The starting design is a nanobody that sits against a SET domain-containing protein from Fusarium, using all three of its CDR loops. Every structure and outcome here is computed, so each statement about binding is a prediction from a modelled interface and not a measurement.

The target sequence is: MAAAVSNAHNSLPQARPSSAGQSHSDLLKVVRSDQPFKSAAISLVSLPPGALFAKITEATHAPRATWTSFQTGRDEHMEFNSDIVFINHSCDPNLVVDTARMEVRVADDRHIARGDELTWFYPSAEWEMAQSFPCECGTERCLVAIRGSRYVEPEKLKGYFLNQHIHELMEEQ

The starting nanobody is: QLQLVESGGGLVQAGGSMRLSCAASRNIRFFIVAWHRQAPGKQRELVAKIVLTLTYYADSVKGRFTISRDNTKNTVYLQMNSLKVEDTAVYYCAAKPPRGNVLYWGQGTQVTVSS

Predicted starting complex, target first:
Amino acid sequence: MAAAVSNAHNSLPQARPSSAGQSHSDLLKVVRSDQPFKSAAISLVSLPPGALFAKITEATHAPRATWTSFQTGRDEHMEFNSDIVFINHSCDPNLVVDTARMEVRVADDRHIARGDELTWFYPSAEWEMAQSFPCECGTERCLVAIRGSRYVEPEKLKGYFLNQHIHELMEEQ
Amino acid sequence: QLQLVESGGGLVQAGGSMRLSCAASRNIRFFIVAWHRQAPGKQRELVAKIVLTLTYYADSVKGRFTISRDNTKNTVYLQMNSLKVEDTAVYYCAAKPPRGNVLYWGQGTQVTVSS
């Protein structure tokens, strides 16, 4: 077993079934808790502000929002098809999801370290969420309930990265 | 909008084995899926949980029960070996999407272990 670690260049990659979606096992791990139905994504890397964390390469069109989708345009939704889907919401996030570039980046105002919980601000892409939920982030910025940007006072959205379709929808209100 | 249907329950003698199935009406690969059970007069308790390939087992079943999934069939299984009378319960499949707090439950399947 020790020799297998030293052979990473010549090792067969761990195959995923072709329809199983994208795994980022070198960047994050999904952890579970004793609480039923709770999970988190934990960083396996340290990266500076603004750095690329992961490209979103396996997304597929979804005809409507679902529990595992993200909104990529005014009326466009896509399935992540990736363990990125386990990255929780925070009102004080360390990642951004940029739907125009189809990438996940470290937030501009901080770094991430190995062991940090990874989070992004779901209203930055979601206008109306398929499923709303109470926020448990505990920060002063906390929105209390996460329903999408439609339900957030515009003043409270200042300072967040927001995808272009969110800006457009806000102007129409 | 997610339907879960358990099957595979029934009567089994202590020491025996049984496999439960939880068939989902759609793809649940990225859902947190769990088996719970409720014995007469007791509260419902978590038995096993699967998130992607990561598994969790209650201490009372560890080493005897195995949770697994077949994403091509949208089905999660609970293999129960070395069954004991105290494993007698209604077994429920539950699934939660990774985002939000909506929890979907099946109707349950009875497992009865006789001595």

Residues are numbered sequentially along each chain, without an antibody numbering scheme. The binder's I32, A34, H36, A94, K96 and L103 gather around the target's F37, a loop residue. Binder F30 and P98 lie against the target's helical V85 and F86, while binder R26, F31, P97 and Y104 meet target W67. Each mutant is compared with the reference, meaning the best design so far.

In CDR2, L52 rests on the target's V30 and F86. Would L to R at position 52 make a stronger or a weaker candidate? Neither: predicted binding is about the same, and the reference stays. The arginine keeps the F86 contact, forms a salt bridge with target D83 and hydrogen-bonds to the backbone of A20 and G21. Losing the V30 contact and a hydrogen bond from binder K49 to target S33 may offset these gains.

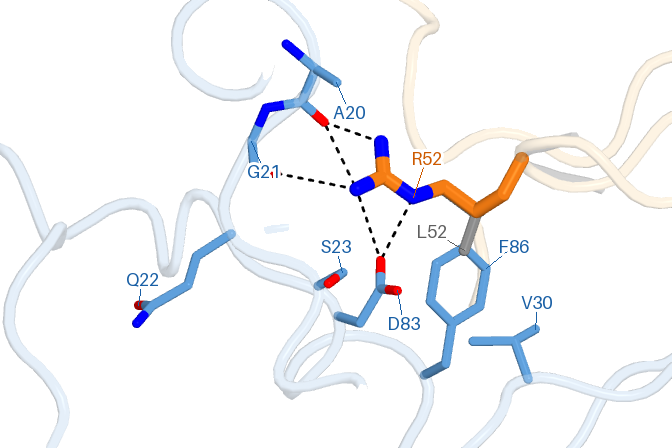
L to R at position 52, with the old side chain gray, the new one orange and target residues, including A20, G21, D83 and F86, blue. These views use one predicted model apiece and draw its polar contacts as dashes; the text follows the consensus of the predictions, so the two can differ.

A94 in CDR3 touches the target's F37. Would you expect A to N at position 94 to loosen the binder's hold? Yes, the predicted hold loosens, so alanine stays. The mutant cannot be placed reliably on the target, but a polar amide plausibly suits this aromatic neighbor poorly.

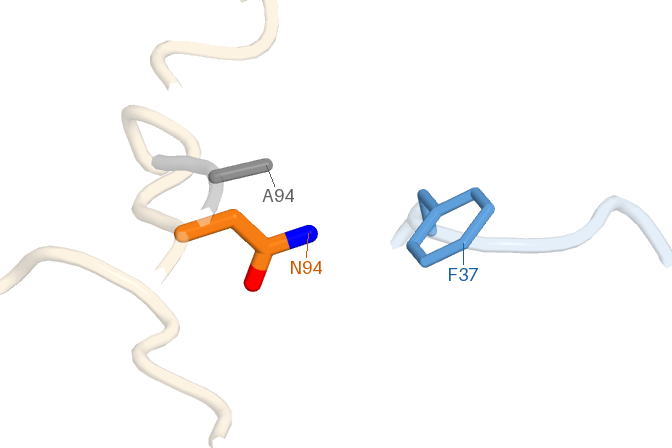
A to N at position 94, beside target F37.

R99 in CDR3 hydrogen-bonds to the backbone of target S69 and leans on Y122. Is it true, as a colleague might think, that R to F at position 99 binds more poorly? The prediction agrees, and the edit is dropped. No dependable structure emerges, though phenylalanine's inability to make that side-chain hydrogen bond is a likely cost.

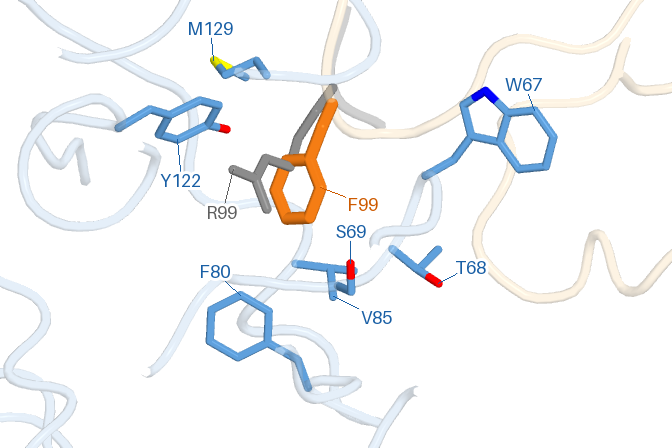
R to F at position 99, with target W67, T68, S69, V85 and Y122.

R29 in CDR1 donates a hydrogen bond to the backbone of target A20. Would R to W at position 29 give a stronger or a weaker candidate? The two are computed to be about equivalent, and arginine remains. Tryptophan lies against target P17 and A20, and binder N71 picks up contacts with target P17 and S19, perhaps making up for the lost bond.

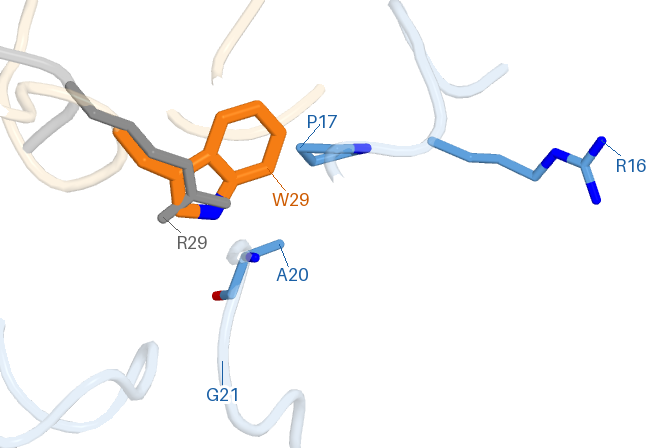
R to W at position 29, near target R16, P17, A20 and G21.

F30 in CDR1 nestles among the target's N81, S82, V85 and F86. Should F to L at position 30 loosen the hold? Yes, predicted binding is far weaker, and phenylalanine stays. The mutant's placement is uncertain. Since leucine is also hydrophobic, the site probably needs the ring's breadth and flat shape.

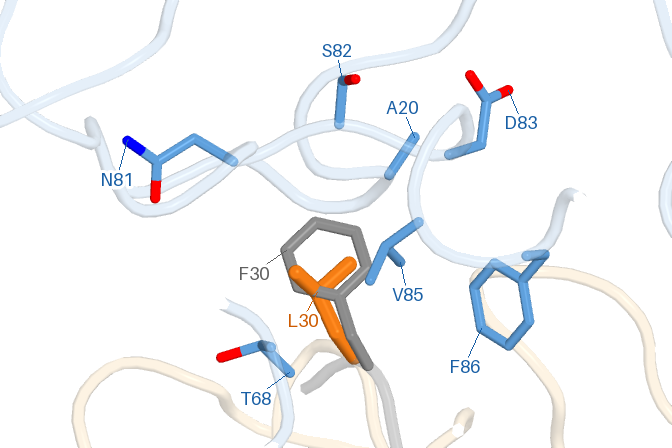
F to L at position 30, among target N81, S82, V85 and F86.

K96 in CDR3 lies against target F37. Would a colleague be justified in expecting poorer binding from K to A at position 96? No, the mutant is predicted to bind more strongly and becomes the reference. Alanine still touches F37. Binder I32 now reaches target K38 and binder R99 reaches target V85, although some contacts go, including the hydrogen bond from binder Y104 to target W67. A methyl group may serve F37 without the cost of confining a long, charged side chain.

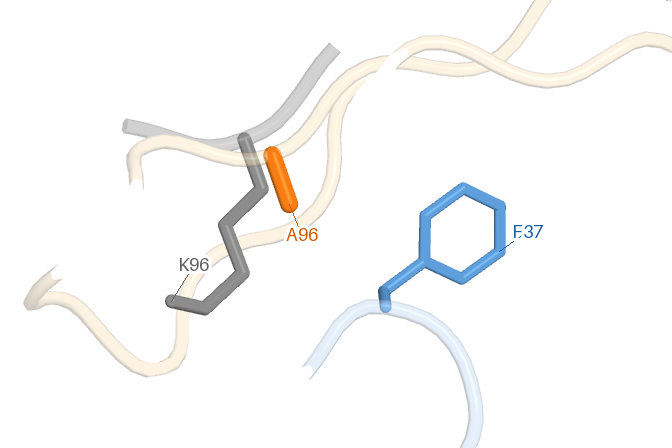
K to A at position 96, beside target F37.

Next along the loop, P97 rests on target W67. Is the candidate stronger or weaker with P to A at position 97? Weaker, by prediction, so proline is retained. Alanine still meets W67, and the contacts alone do not explain the decline. Proline may help by stiffening CDR3.

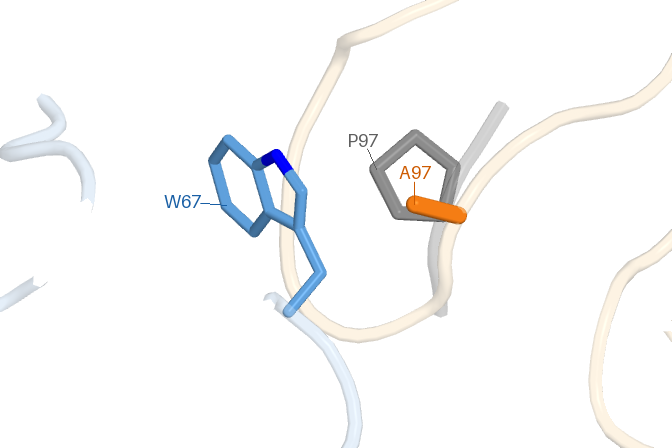
P to A at position 97, beside target W67.

L103 in CDR3 is another neighbor of target F37. Would you expect L to W at position 103 to loosen the grip? Yes, the computed grip loosens greatly, and the edit is discarded. There is no trustworthy model of the complex, but the bulky indole probably overcrowds the space around F37.

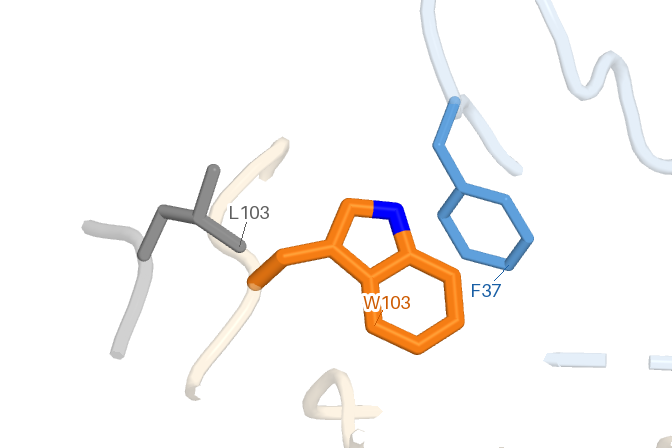
L to W at position 103, beside target F37.

A34 in CDR1 also touches target F37. Is it true that A to G at position 34 binds more poorly? No, predicted binding is comparable, and the reference is unchanged. Glycine only grazes the ring, which suggests that this methyl group contributes little.

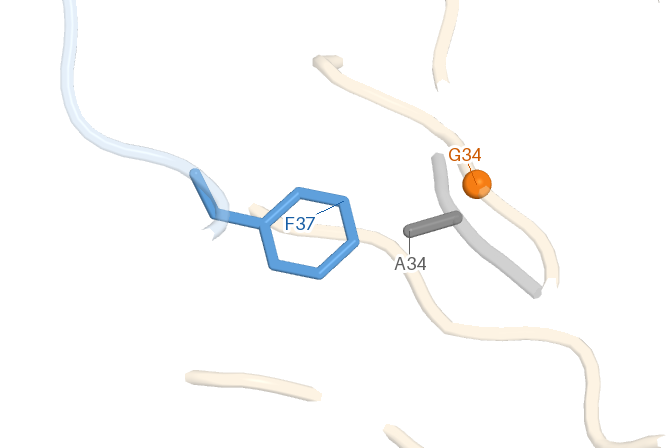
A to G at position 34, beside target F37.

P98 in CDR3 fits against the target's T68, V85 and F86. Would P to H at position 98 make a stronger or a weaker candidate? A far weaker one, the prediction says, so proline stays. The mutant has no well-defined bound arrangement. Histidine is larger and more polar, and may both fit this hydrophobic patch badly and relax the loop's shape.

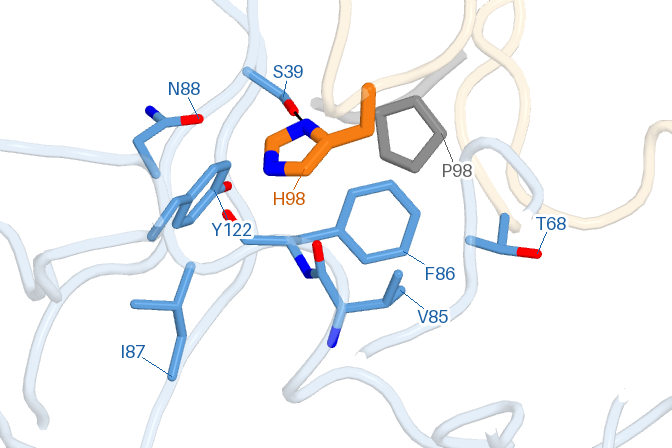
P to H at position 98, with target T68, V85, F86 and their neighbors.

F31 in CDR1 has no consistent target contact in the current reference. Would F to I at position 31 loosen the hold? Yes, the predicted hold loosens, and phenylalanine is kept. Isoleucine just brushes target T68, while binder R99 loses its contact with target V85. The aromatic ring may therefore act indirectly, by supporting CDR3.

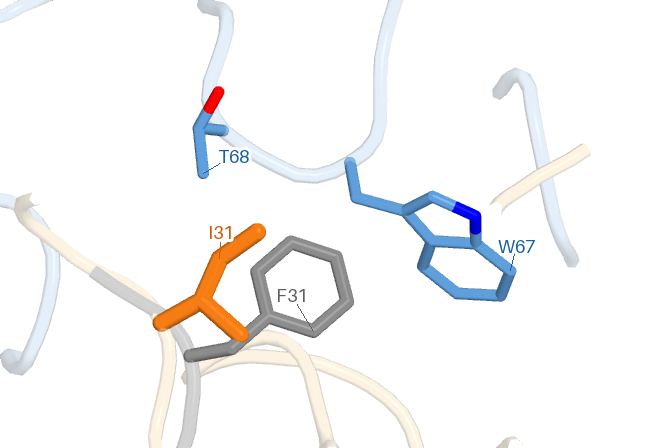
F to I at position 31, near target W67 and T68.

Binder A94 still sits against target F37. Suppose a colleague expects A to V at position 94 to bind more poorly: would you agree? Computed binding is comparable, so alanine remains. Valine keeps the F37 contact, and binder K49 gains a hydrogen bond to the backbone of target P36. Set beside the asparagine mutant, this suggests that the position tolerates a little extra bulk if it is nonpolar.

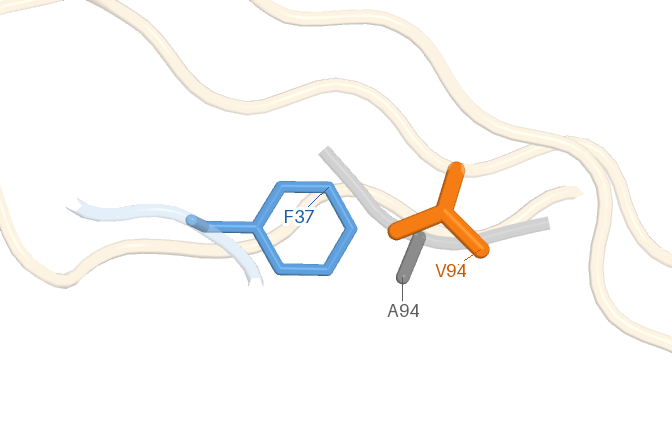
A to V at position 94, beside target F37.

G100 in CDR3 makes only glancing contact with target W67. Does G to V at position 100 give a stronger or a weaker candidate? Stronger, by prediction, and this mutant becomes the reference, carrying A96 with it. Valine reaches F133 in a target loop, and binder R26 and R99 gain contacts with target W67 and T68, respectively. The added packing seems to outweigh the losses, which include a hydrogen bond from binder N101 to target K38.

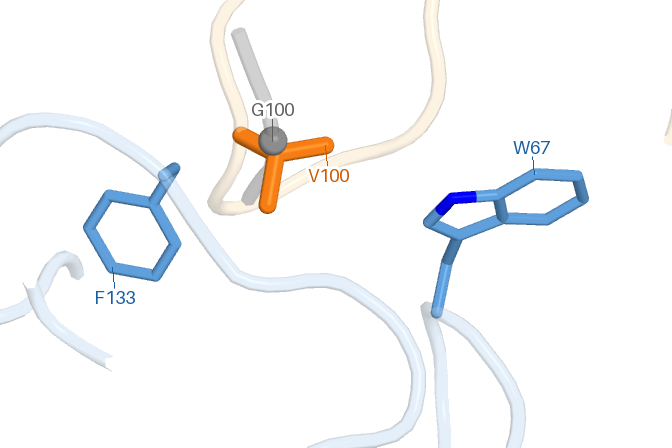
G to V at position 100, with target W67 and F133.

In this reference, binder L52 rests on target F86 alone. Would you expect L to R at position 52 to loosen the hold here? No, the predicted hold tightens, and R52 joins the reference. As before, arginine touches F86, pairs with target D83 and hydrogen-bonds to the backbone of A20 and G21. This time there is no contact with target V30 or bond to S33 to give up, which may explain why the same edit fares differently.

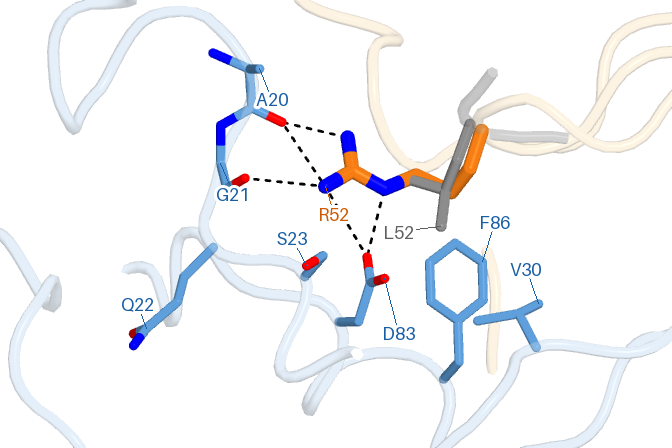
L to R at position 52, with target A20, G21, V30, D83 and F86.

Its CDR2 neighbor V51 also touches target F86. Is a colleague's suspicion that V to L at position 51 binds more poorly borne out? No, the mutant is predicted to bind more strongly and takes over as the reference. Leucine keeps F86 and extends to V30 and R32 on a target strand, while binder R52 loses its packing against D83 but keeps the salt bridge. The longer side chain probably fills space that valine leaves open.

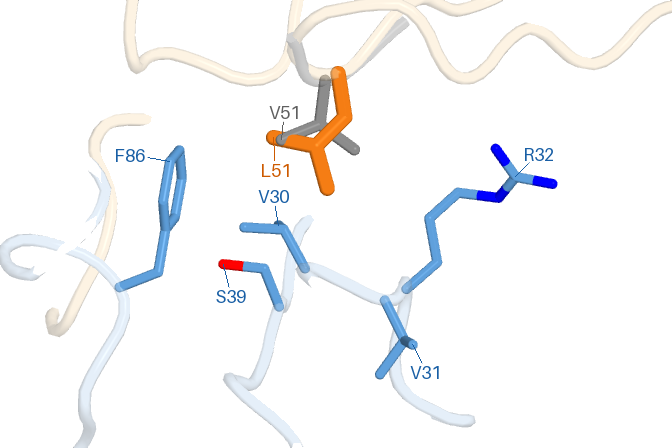
V to L at position 51, with target V30, R32 and F86.

Binder V100 lies against target F133. Would V to S at position 100 be a stronger or a weaker candidate? Far weaker, as computed, so valine stays. No reliable placement is available to inspect, but a small polar side chain presumably cannot replace valine's hydrophobic contact, consistent with valine also outperforming glycine.

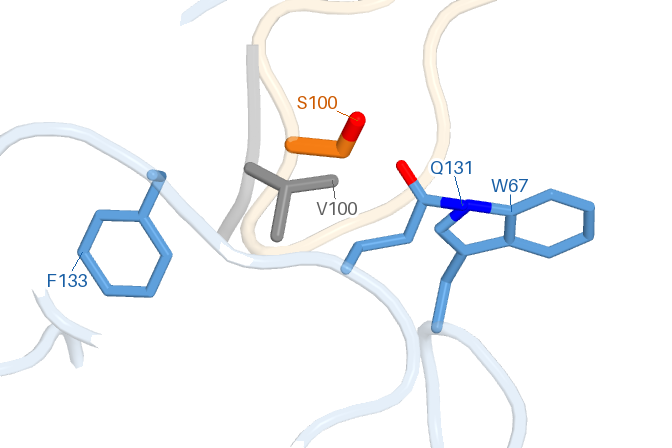
V to S at position 100, laid onto the earlier design's pose, with target W67, Q131 and F133.

The best design overall combines V to L at position 51, L to R at position 52, K to A at position 96 and G to V at position 100. It is predicted to bind far better than the start, and its interface is modelled with confidence.

Its sequence is: QLQLVESGGGLVQAGGSMRLSCAASRNIRFFIVAWHRQAPGKQRELVAKILRTLTYYADSVKGRFTISRDNTKNTVYLQMNSLKVEDTAVYYCAAAPPRVNVLYWGQGTQVTVSS

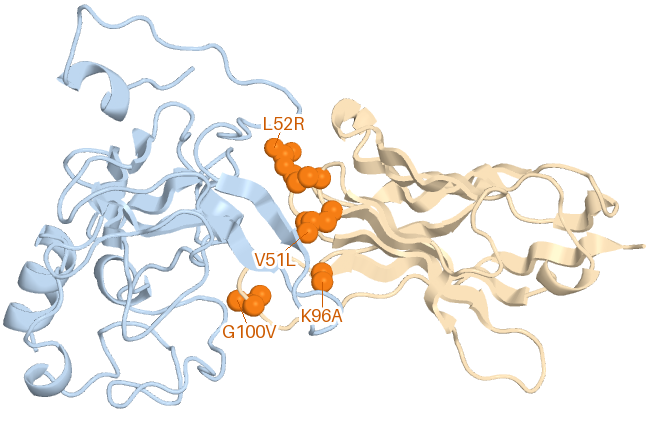
The whole final complex, with the target pale blue, the binder pale orange and the side chains that differ from the start as orange spheres.

The predictions favor a binder that fits closely around the target's aromatic residues. Against target V85 and F86, they favor phenylalanine at binder position 30 and proline at 98. Around target F37, they favor modest nonpolar side chains: alanine at 96, alanine or valine at 94 and leucine at 103. Near target W67, binder P97 and F31 are worth keeping, possibly for loop shape, while target F133 is best served by a hydrophobic partner such as valine at 100.

In CDR2, the predictions favor leucine at 51 to reach the target's strand and, with A96 and V100 in place, arginine at 52 to pair with target D83. Arginine is also preferred at 99, where it bonds to the target's backbone, whereas positions 29 and 34 tolerate the edits tried. The changes to avoid are polar side chains at 94, 98 or 100, lysine at 96, extra bulk at 103, and loss of the rings at 30 and 31.